Substitutions in an antibody Fv against a MoaD/ThiS family protein

The target is a MoaD/ThiS family protein from a Solirubrobacterales bacterium. The site spans exposed strands, neighbouring loops and a helix, and offers both charged side chains and accessible backbone.

Target sequence: MEVRIRLGSGIARFAKAPMLRLELPAGATVDDVYERLAAGHPELAPALRSALPVLRGVHVERGRQLAHGDEVALLAPVAGG

Starting antibody Fv: VH: QVQLQQSGAELVKPGASVKLSCKASGYTFTDYEINWVRQRPEQGLEWIGWIDPEFGYTQYNEKFKGKATLTTDTSSSTAYMQLSRLTSEDSAVYFCARTFTQPSLDYWGQGTLVTVSA VL: DIVMTQSPATLSVTPGDRVSLSCRASQSVKKYLHWYQQKSHESPRLLIKYANELASGIPSRFSGSGSGSDFTLSINSVEPEDVGVYYCQNDRLGPATFGAGTKLELK

This is the structural model for those sequences.
């Protein structure tokens, strides 16, 4: 399945694009997103350690199962600033 | 039609370097990573490394660090692998193959035979 | 590095046989395991991705199962054109690693 990853501004500054695509096996979770991003984008690994996952506007646990076409936002924990 | 066209066979002497090419067509070159895989006679497949053509990021199998150098030329949609300080142990067929965001090698080139002979 | 162990090394079959090829990882690769077929004098071809997902254009007689450390590639009715070497590949941790292959040949 394919998912999209939207990087919040605090994380996106370490990446070349604010939106990434990942292919994952069926049944993959948000935890798989973190593992695969760290493996494929090592420059993001430090920021990923504190990133908060948001699905459809709601903070979710890393065990949350994903579906094809889902968009996961990864946000820096210091909201508002 | 996705295609990876590799350069022709190489016959080289020990200690030399060789630069292999892999020309991509039929897709957006910068959207996919290019991997390189070695197959020695009577031995299986060994992953060498990959390169992200958009940003130039690389990852190497530690076994090949210092042996292989991966580059790309996005204007020609071509990936390159330079192999240095060649020995007879480097005689093999070398494949390029692409992946979408790292999971699997969906299209492979035809392979380039490198023969290192004293 | 994750070691991928394939068995048997060689499997002799008759067309129409149902066969199973084994791949075992030295540590969990979850579902990040892919299968390739390599026919004589050809480059490898992706058969199965993520343990059980059939790649585009691959006949339905091929299937995969397993997760974690133990994986199986099955051919439910072998065809003569299935002769070749089958490799499994770890795509989870460390360098991507391949098994030594299982050679499928006709009796």
């Amino acid at each position: 399945m394919e998912v999209r990853i939207r990087l919040g501004s605090g994380i996106a500054r370490f990446a070349k694009a604010p939106m990434l695509r990942l292919e994952l096996p069926a049944g993959a979770t948000v935890d798989d997103v973190y593992e695969r991003l760290a493996a494929g984008h090592p420059e993001l690994a430090p920021a990923l350690r504190s990133a908060l996952p948001v699905l459809r506007g709601v903070h979710v646990e890393r065990g949350r199962q994903l579906a094809h076409g889902d968009e996961v936002a990864l946000l820096a924990p210091v909201a508002g600033g | 039609q996705v295609q990876l066209q590799q350069s022709g066979a190489e016959l080289v002497k020990p200690g030399a370097s060789v630069k292999l090419s892999c020309k991509a067509s039929g897709y957006t070159f910068t959207d996919y990573e290019i991997n390189w895989v070695r197959q020695r006679p009577e031995q299986g497949l060994e992953w060498i490394g990959w390169i992200d053509p958009e940003f130039g990021y690389t990852q190497y199998n530690e076994k090949f660090k210092g042996k292989a150098t991966l580059t790309t030329d996005t204007s020609s949609s071509t990936a390159y692998m330079q192999l240095s300080r060649l020995t007879s142990e480097d005689s093999a067929v070398y494949f390029c193959a692409r992946t979408f965001t790292q999971p699997s090698l969906d299209y492979w080139g035809q392979g380039t035979l490198v023969t290192v002979s004293a | 590095d994750i070691v991928m162990t394939q068995s048997p090394a060689t499997l002799s079959v008759t067309p129409g046989d149902r066969v199973s090829l084994s791949c075992r990882a030295s540590q969990s690769v979850k579902k990040y395991l892919h299968w390739y077929q390599q026919k004589s004098h050809e480059s490898p071809r992706l058969l199965i991705k993520y343990a059980n997902e059939l790649a585009s254009g691959i006949p339905s007689r091929f299937s995969g199962s397993g997760s974690g450390s133990d994986f199986t590639l099955s051919i439910n009715s072998v065809e003569p054109e299935d002769v070749g070497v089958y490799y499994c590949q770890n795509d989870r941790l460390g360098p991507a690693t391949f098994g030594a292959g299982t050679k499928l040949e006709l009796k």

All structures and outcomes here are computed rather than measured, and real binding may differ. Numbering runs sequentially along each chain. Antibody residues are marked heavy or light, and all others belong to the target.

The starting design is the first template, on which variants are built until one outranks it. Its heavy CDR-H3 lies along the target strand from Arg21 to Glu23, while its light chain covers Pro25 and reaches Asp32, Glu35 and Arg36 on the helix.

Light Y32I with light Y50N ranks far worse than the template. Both tyrosines rest against Pro25. Light Tyr32 also meets Arg36 and hydrogen bonds to Asp32, while light Tyr50 bonds to the Glu23 backbone. The variant cannot be placed reliably, perhaps because smaller side chains cannot replace two broad rings.

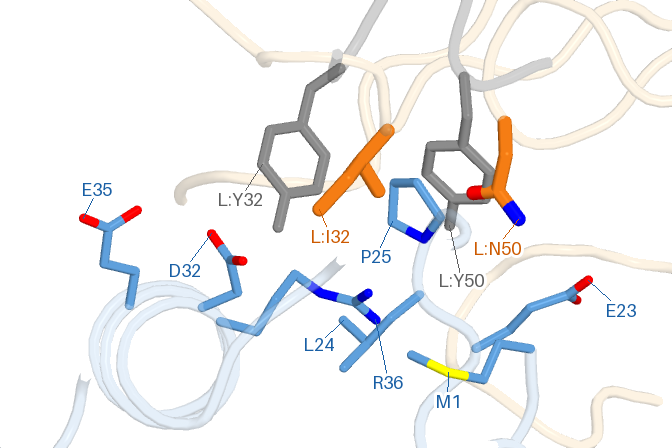
Light Y32I and Y50N near target Glu23, Pro25, Asp32 and Arg36, with old side chains gray, new ones orange and target residues blue. The close-ups each come from a single predicted structure, whose polar contacts are dashed; the text goes by what most predictions agree on, which may be fewer bonds.

Heavy F55Y with heavy Y57P scores about level with the template, which stays. In CDR-H2, heavy Tyr55 lies against Lys16 as the phenylalanine does, while the proline gives up packing against Glu43 and only grazes Lys16. That Glu43 contact seems dispensable here.

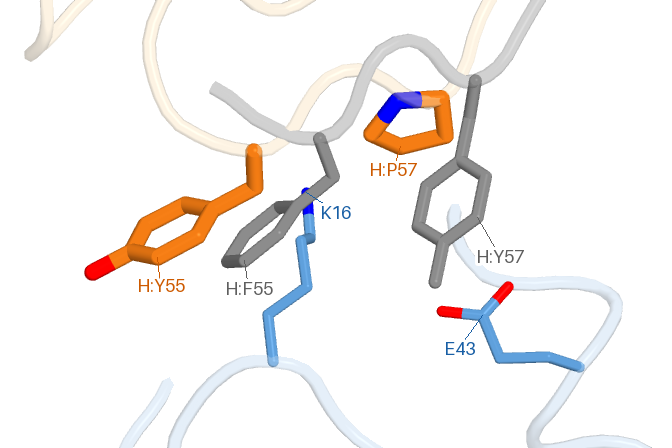
Heavy F55Y and Y57P with target Lys16 and Glu43.

Light Y32R alone is predicted to impair binding severely. No dependable binding arrangement emerges. Arginine removes the ring that lies against Pro25 and Arg36, and would bring a positive charge close to Arg36, so lost packing and repulsion are both plausible causes.

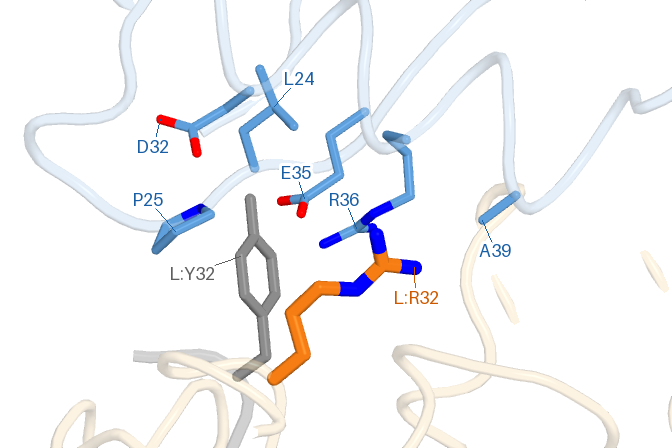
Light Y32R among target Pro25, Asp32, Glu35 and Arg36.

Heavy E33N with heavy S104V ranks about the same as the template and is not kept. Neither original residue holds a steady contact. The asparagine hydrogen bonds to Arg21, which also gains heavy Thr30, Asp31 and Asp52 as partners, and the valine brushes Glu23. Losses may offset this: heavy Phe55 leaves Lys16, and the bonds from heavy Thr101 to Glu23 and light Tyr32 to Asp32 disappear.

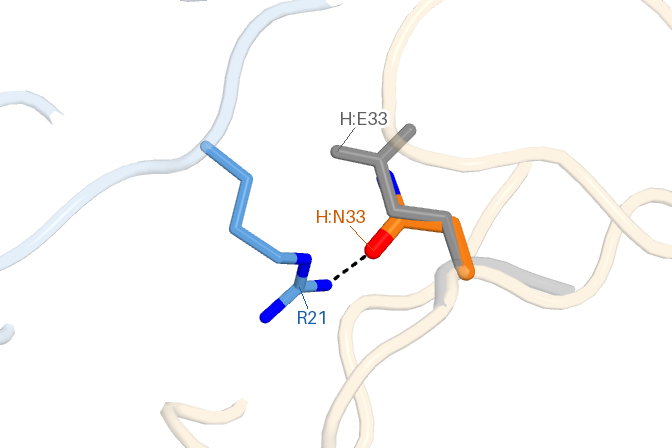
Heavy E33N beside target Arg21, with the old binder laid onto the new pose.

Heavy Y57A and F100D with light Y50H and E53D score below the template. Heavy Ala57 hardly reaches Glu43, and heavy Asp100 loses the ring's packing against Glu2, Arg21 and Glu23, where an acid probably sits poorly between two glutamates. Light His50 keeps its packing but lacks the bond to the Glu23 backbone, and the shorter light Asp53 no longer bonds to the Ala26 backbone. Any of these losses could contribute.

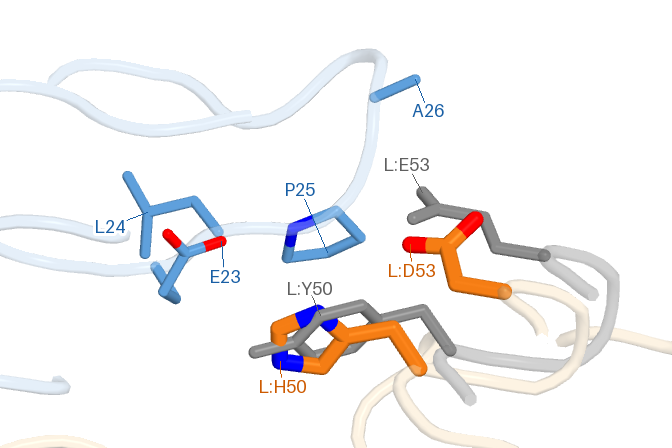
Light Y50H and E53D along target Glu23 to Ala26.

Heavy Y57H with light Y32E is predicted to bind far more weakly. The template's tyrosines meet Glu43 from the heavy chain and Pro25, Asp32 and Arg36 from the light, but the new contacts are uncertain. Since heavy position 57 accepts proline in an earlier variant, suspicion falls on the light substitution, which removes a ring and puts an acid near Asp32.

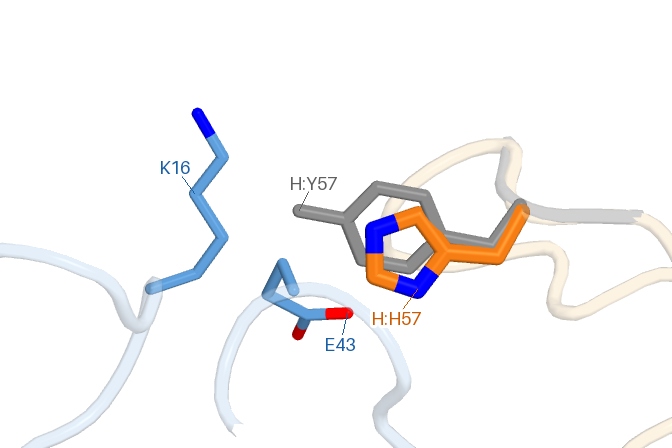
Heavy Y57H near target Lys16 and Glu43, with the variant laid onto the template's pose.

Light E53I with light R92D scores far below the template. The complex is too uncertain to read, but isoleucine cannot reproduce the side-chain hydrogen bond to the Ala26 backbone. Aspartate would also turn a salt bridge with Glu35 into a meeting of like charges.

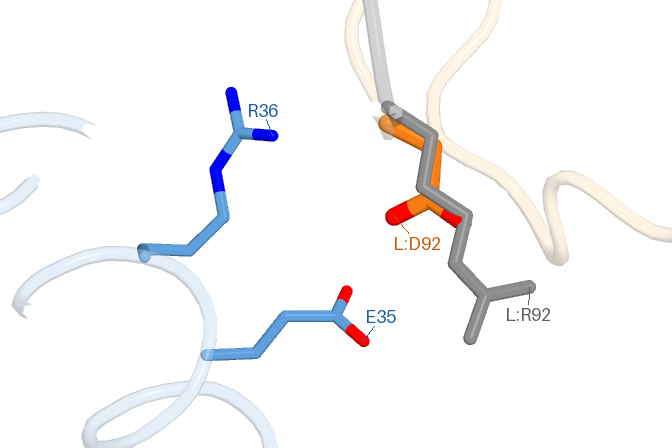
Light R92D near target Glu35 and Arg36, with the variant laid onto the template's pose.

Heavy Q59V, F100D and Q102E with light D91F rank far worse. In the template, heavy Gln59 only skims Ala39, but heavy Phe100 covers the strands, and heavy Gln102 and light Asp91 both hold Arg36. The variant has no reliable placement, possibly because it loses the ring and the Arg36 salt bridge together.

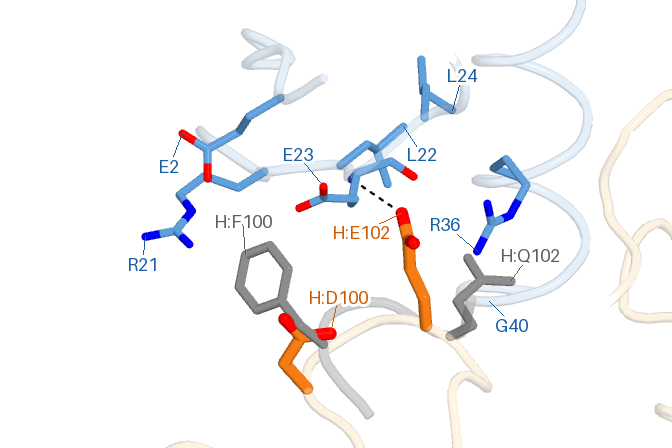
Heavy Q102E and F100D with target Glu2, Arg21, Glu23 and Arg36.

Heavy D31W and F100K with light D91Y and R92S are predicted to weaken binding greatly. They add bulk at a marginal contact with Arg21, remove the heavy Phe100 ring, and eliminate the charges that pair with Arg36 and Glu35. Lysine might suit the nearby Glu2 and Glu23, but with no trustworthy structure the effects cannot be separated.

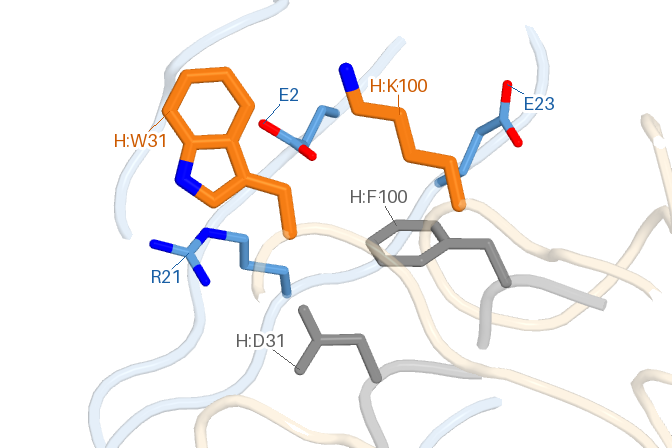
Heavy F100K and D31W with target Glu2, Arg21 and Glu23.

Heavy F55Y, F100Y and T101S with light R92Y score above the template and replace it. Heavy Tyr100 keeps the aromatic packing, extends it to Leu22, and hydrogen bonds to the Val3 backbone and, through its own backbone, to Arg21. Heavy Ser101 retains the Glu23 backbone bond, heavy Tyr55 shifts from Lys16 to Ala17 and Pro18, and light Tyr92 replaces the Glu35 salt bridge with a hydrogen bond.

Arg21 also gains bonds to the backbones of heavy Thr30 and Asp31 and a salt bridge with heavy Glu33. This fuller grip on the strand may outweigh the light chain's lost bonds to Asp32 and that of heavy Gln102 to Arg36, though no single substitution can be credited.

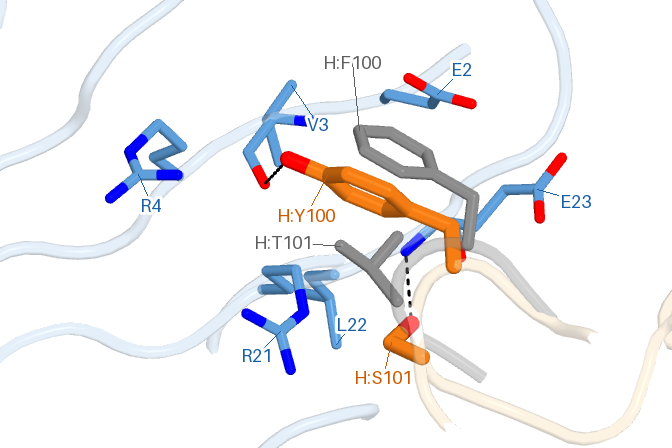
Heavy F100Y and T101S with target Glu2, Val3 and Arg21 to Glu23, with the old binder laid onto the new pose.

Heavy E33N alone is predicted to strengthen binding, and joins the template. Its salt bridge with Arg21 becomes a hydrogen bond, and heavy Gln102 regains the Arg36 backbone, although some contacts go, including the bond from heavy Tyr100 to Val3. With other heavy-chain acids near Arg21, a neutral amide may relieve crowded negative charge. The same substitution brings no gain in its earlier pairing, so its value appears to depend on its surroundings.

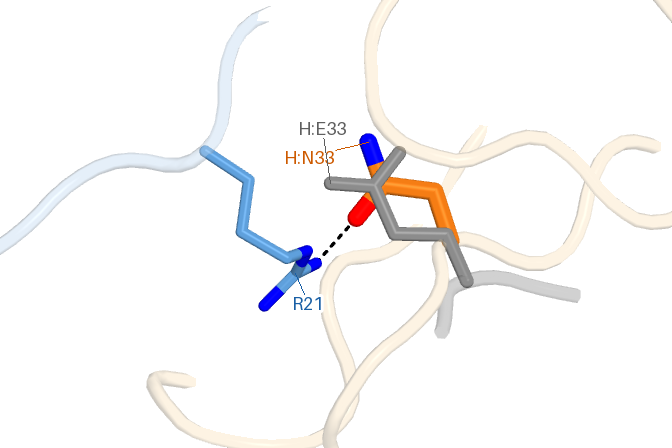
Heavy E33N beside target Arg21.

Heavy Q102P ranks worse than this template. Proline still touches Arg36 but cannot make the glutamine's hydrogen bonds to it. Neighbouring heavy Ser101 loses its hold on Leu22 and Glu23, and light Tyr92 its bond to Glu35. The rigid residue probably reshapes CDR-H3, and new contacts with Glu2, Val3 and Met19 do not compensate.

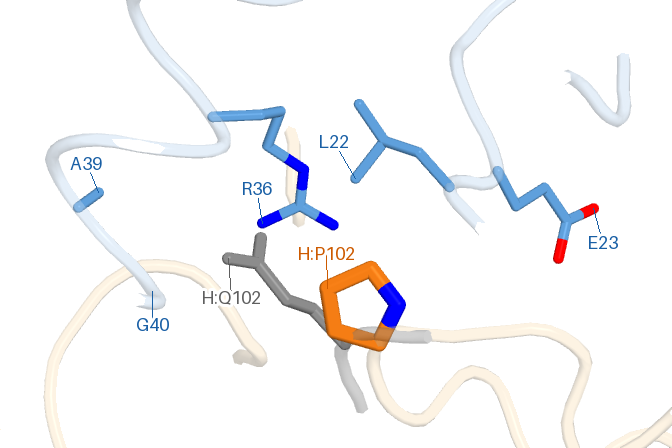
Heavy Q102P with target Leu22, Glu23 and Arg36.

Light L93V leaves the ranking essentially unchanged and is not adopted. The leucine only grazes Ala39 and the valine makes no lasting contact, so little seems to depend on this side chain.

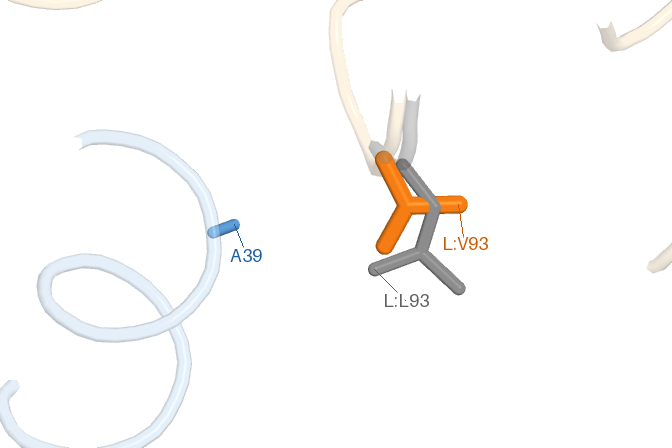
Light L93V near target Ala39.

Heavy S104V scores on a par with the template, which is retained. The serine's hydrogen bond to Glu23 gives way to a faint touch. An exposed hydrogen bond competes with water, which may explain why losing this one costs so little.

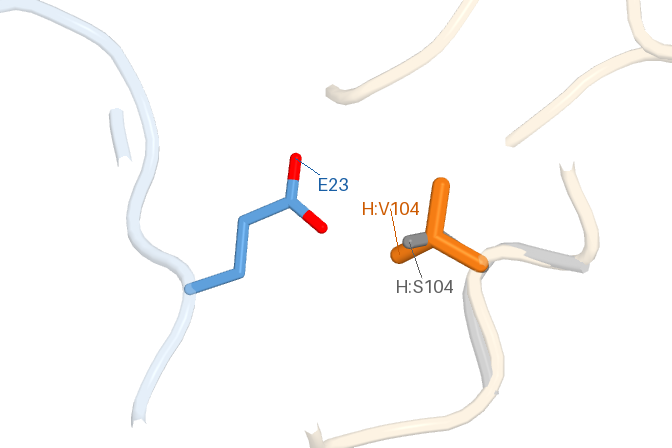
Heavy S104V beside target Glu23.

Light K31R with light L93V ranks about equal to the template and is set aside. Where the lysine only skims the target loop, arginine lies against Pro25 and bonds to the Ala26 backbone, while the valine loses a slight touch on Ala39. Added contacts do not guarantee a better rank.

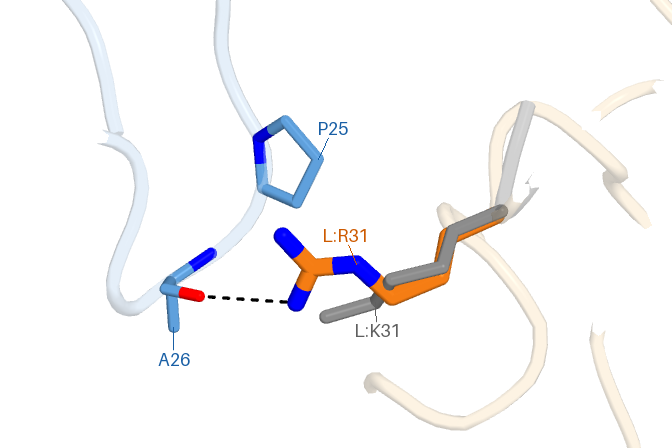
Light K31R with target Pro25 and Ala26.

Heavy Q102P with light L93V is predicted to bind more weakly than the template. The valine now rests against Ala39, but the proline again forfeits the hydrogen bonds to Arg36, and heavy Ser101 again releases Leu22 and Glu23. The repeated pattern points to the proline.

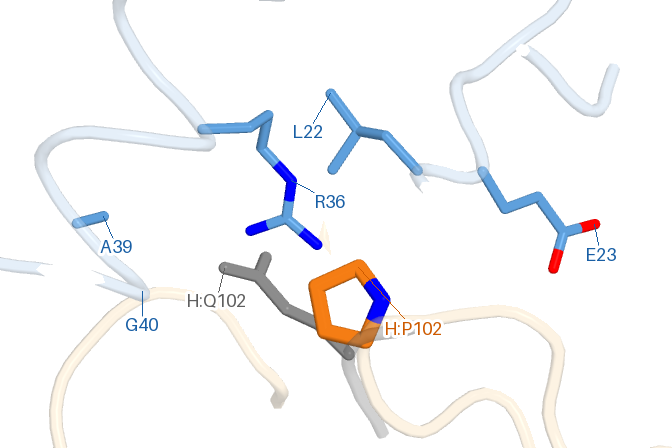
Heavy Q102P with target Leu22, Glu23, Arg36 and Ala39.

Heavy T99S with light K31R is predicted to improve binding, and becomes the template. Light Arg31 again engages Pro25 and the Ala26 backbone. Heavy position 99 has no steady target contact before or after, and heavy Ser104 loses its bond to Glu23. Because the arginine makes the same contacts earlier without a gain, contacts alone do not explain the result. The serine might act through the shape of CDR-H3.

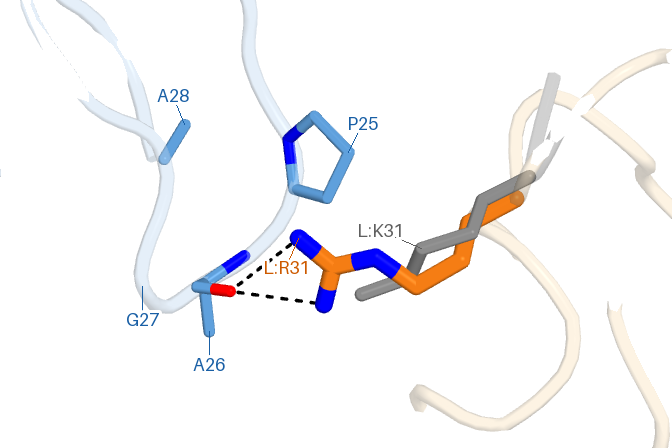
Light K31R beside the target loop from Pro25 to Ala28.

This variant is the best overall and ranks far better than the start, with a confidently predicted interface. It carries heavy E33N, F55Y, T99S, F100Y and T101S, and light K31R and R92Y.

Final antibody Fv: VH: QVQLQQSGAELVKPGASVKLSCKASGYTFTDYNINWVRQRPEQGLEWIGWIDPEYGYTQYNEKFKGKATLTTDTSSSTAYMQLSRLTSEDSAVYFCARSYSQPSLDYWGQGTLVTVSA VL: DIVMTQSPATLSVTPGDRVSLSCRASQSVKRYLHWYQQKSHESPRLLIKYANELASGIPSRFSGSGSGSDFTLSINSVEPEDVGVYYCQNDYLGPATFGAGTKLELK

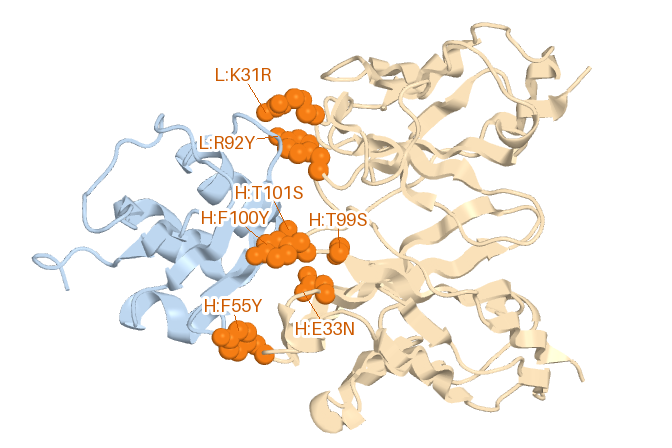
The final complex, with the target pale blue, the binder pale orange and side chains that differ from the start as orange spheres.

Against this target, the predictions favor aromatic rings over the strands and Pro25, supplied by heavy Tyr100 and light Tyr32 and Tyr50, with a small hydroxyl residue at heavy 101 beside the Glu23 backbone. They also favor polar partners around two target arginines. Arg21 takes a neutral amide at heavy 33 alongside heavy Asp52, heavy Glu54 and backbone groups, while Arg36 takes heavy Gln102 and the acid of light Asp91. In the best design, light Tyr92 hydrogen bonds to Glu35, and the long side chains of light Arg31 and Glu53 reach the Ala26 backbone.

The tested changes at heavy 104 and light 93 matter little. The clearest things to avoid are replacing light Tyr32 and putting proline at heavy 102. From combined substitutions only, the predictions also disfavor a charge at heavy 100, an aromatic in place of light Asp91, and an acid at light 92 facing Glu35.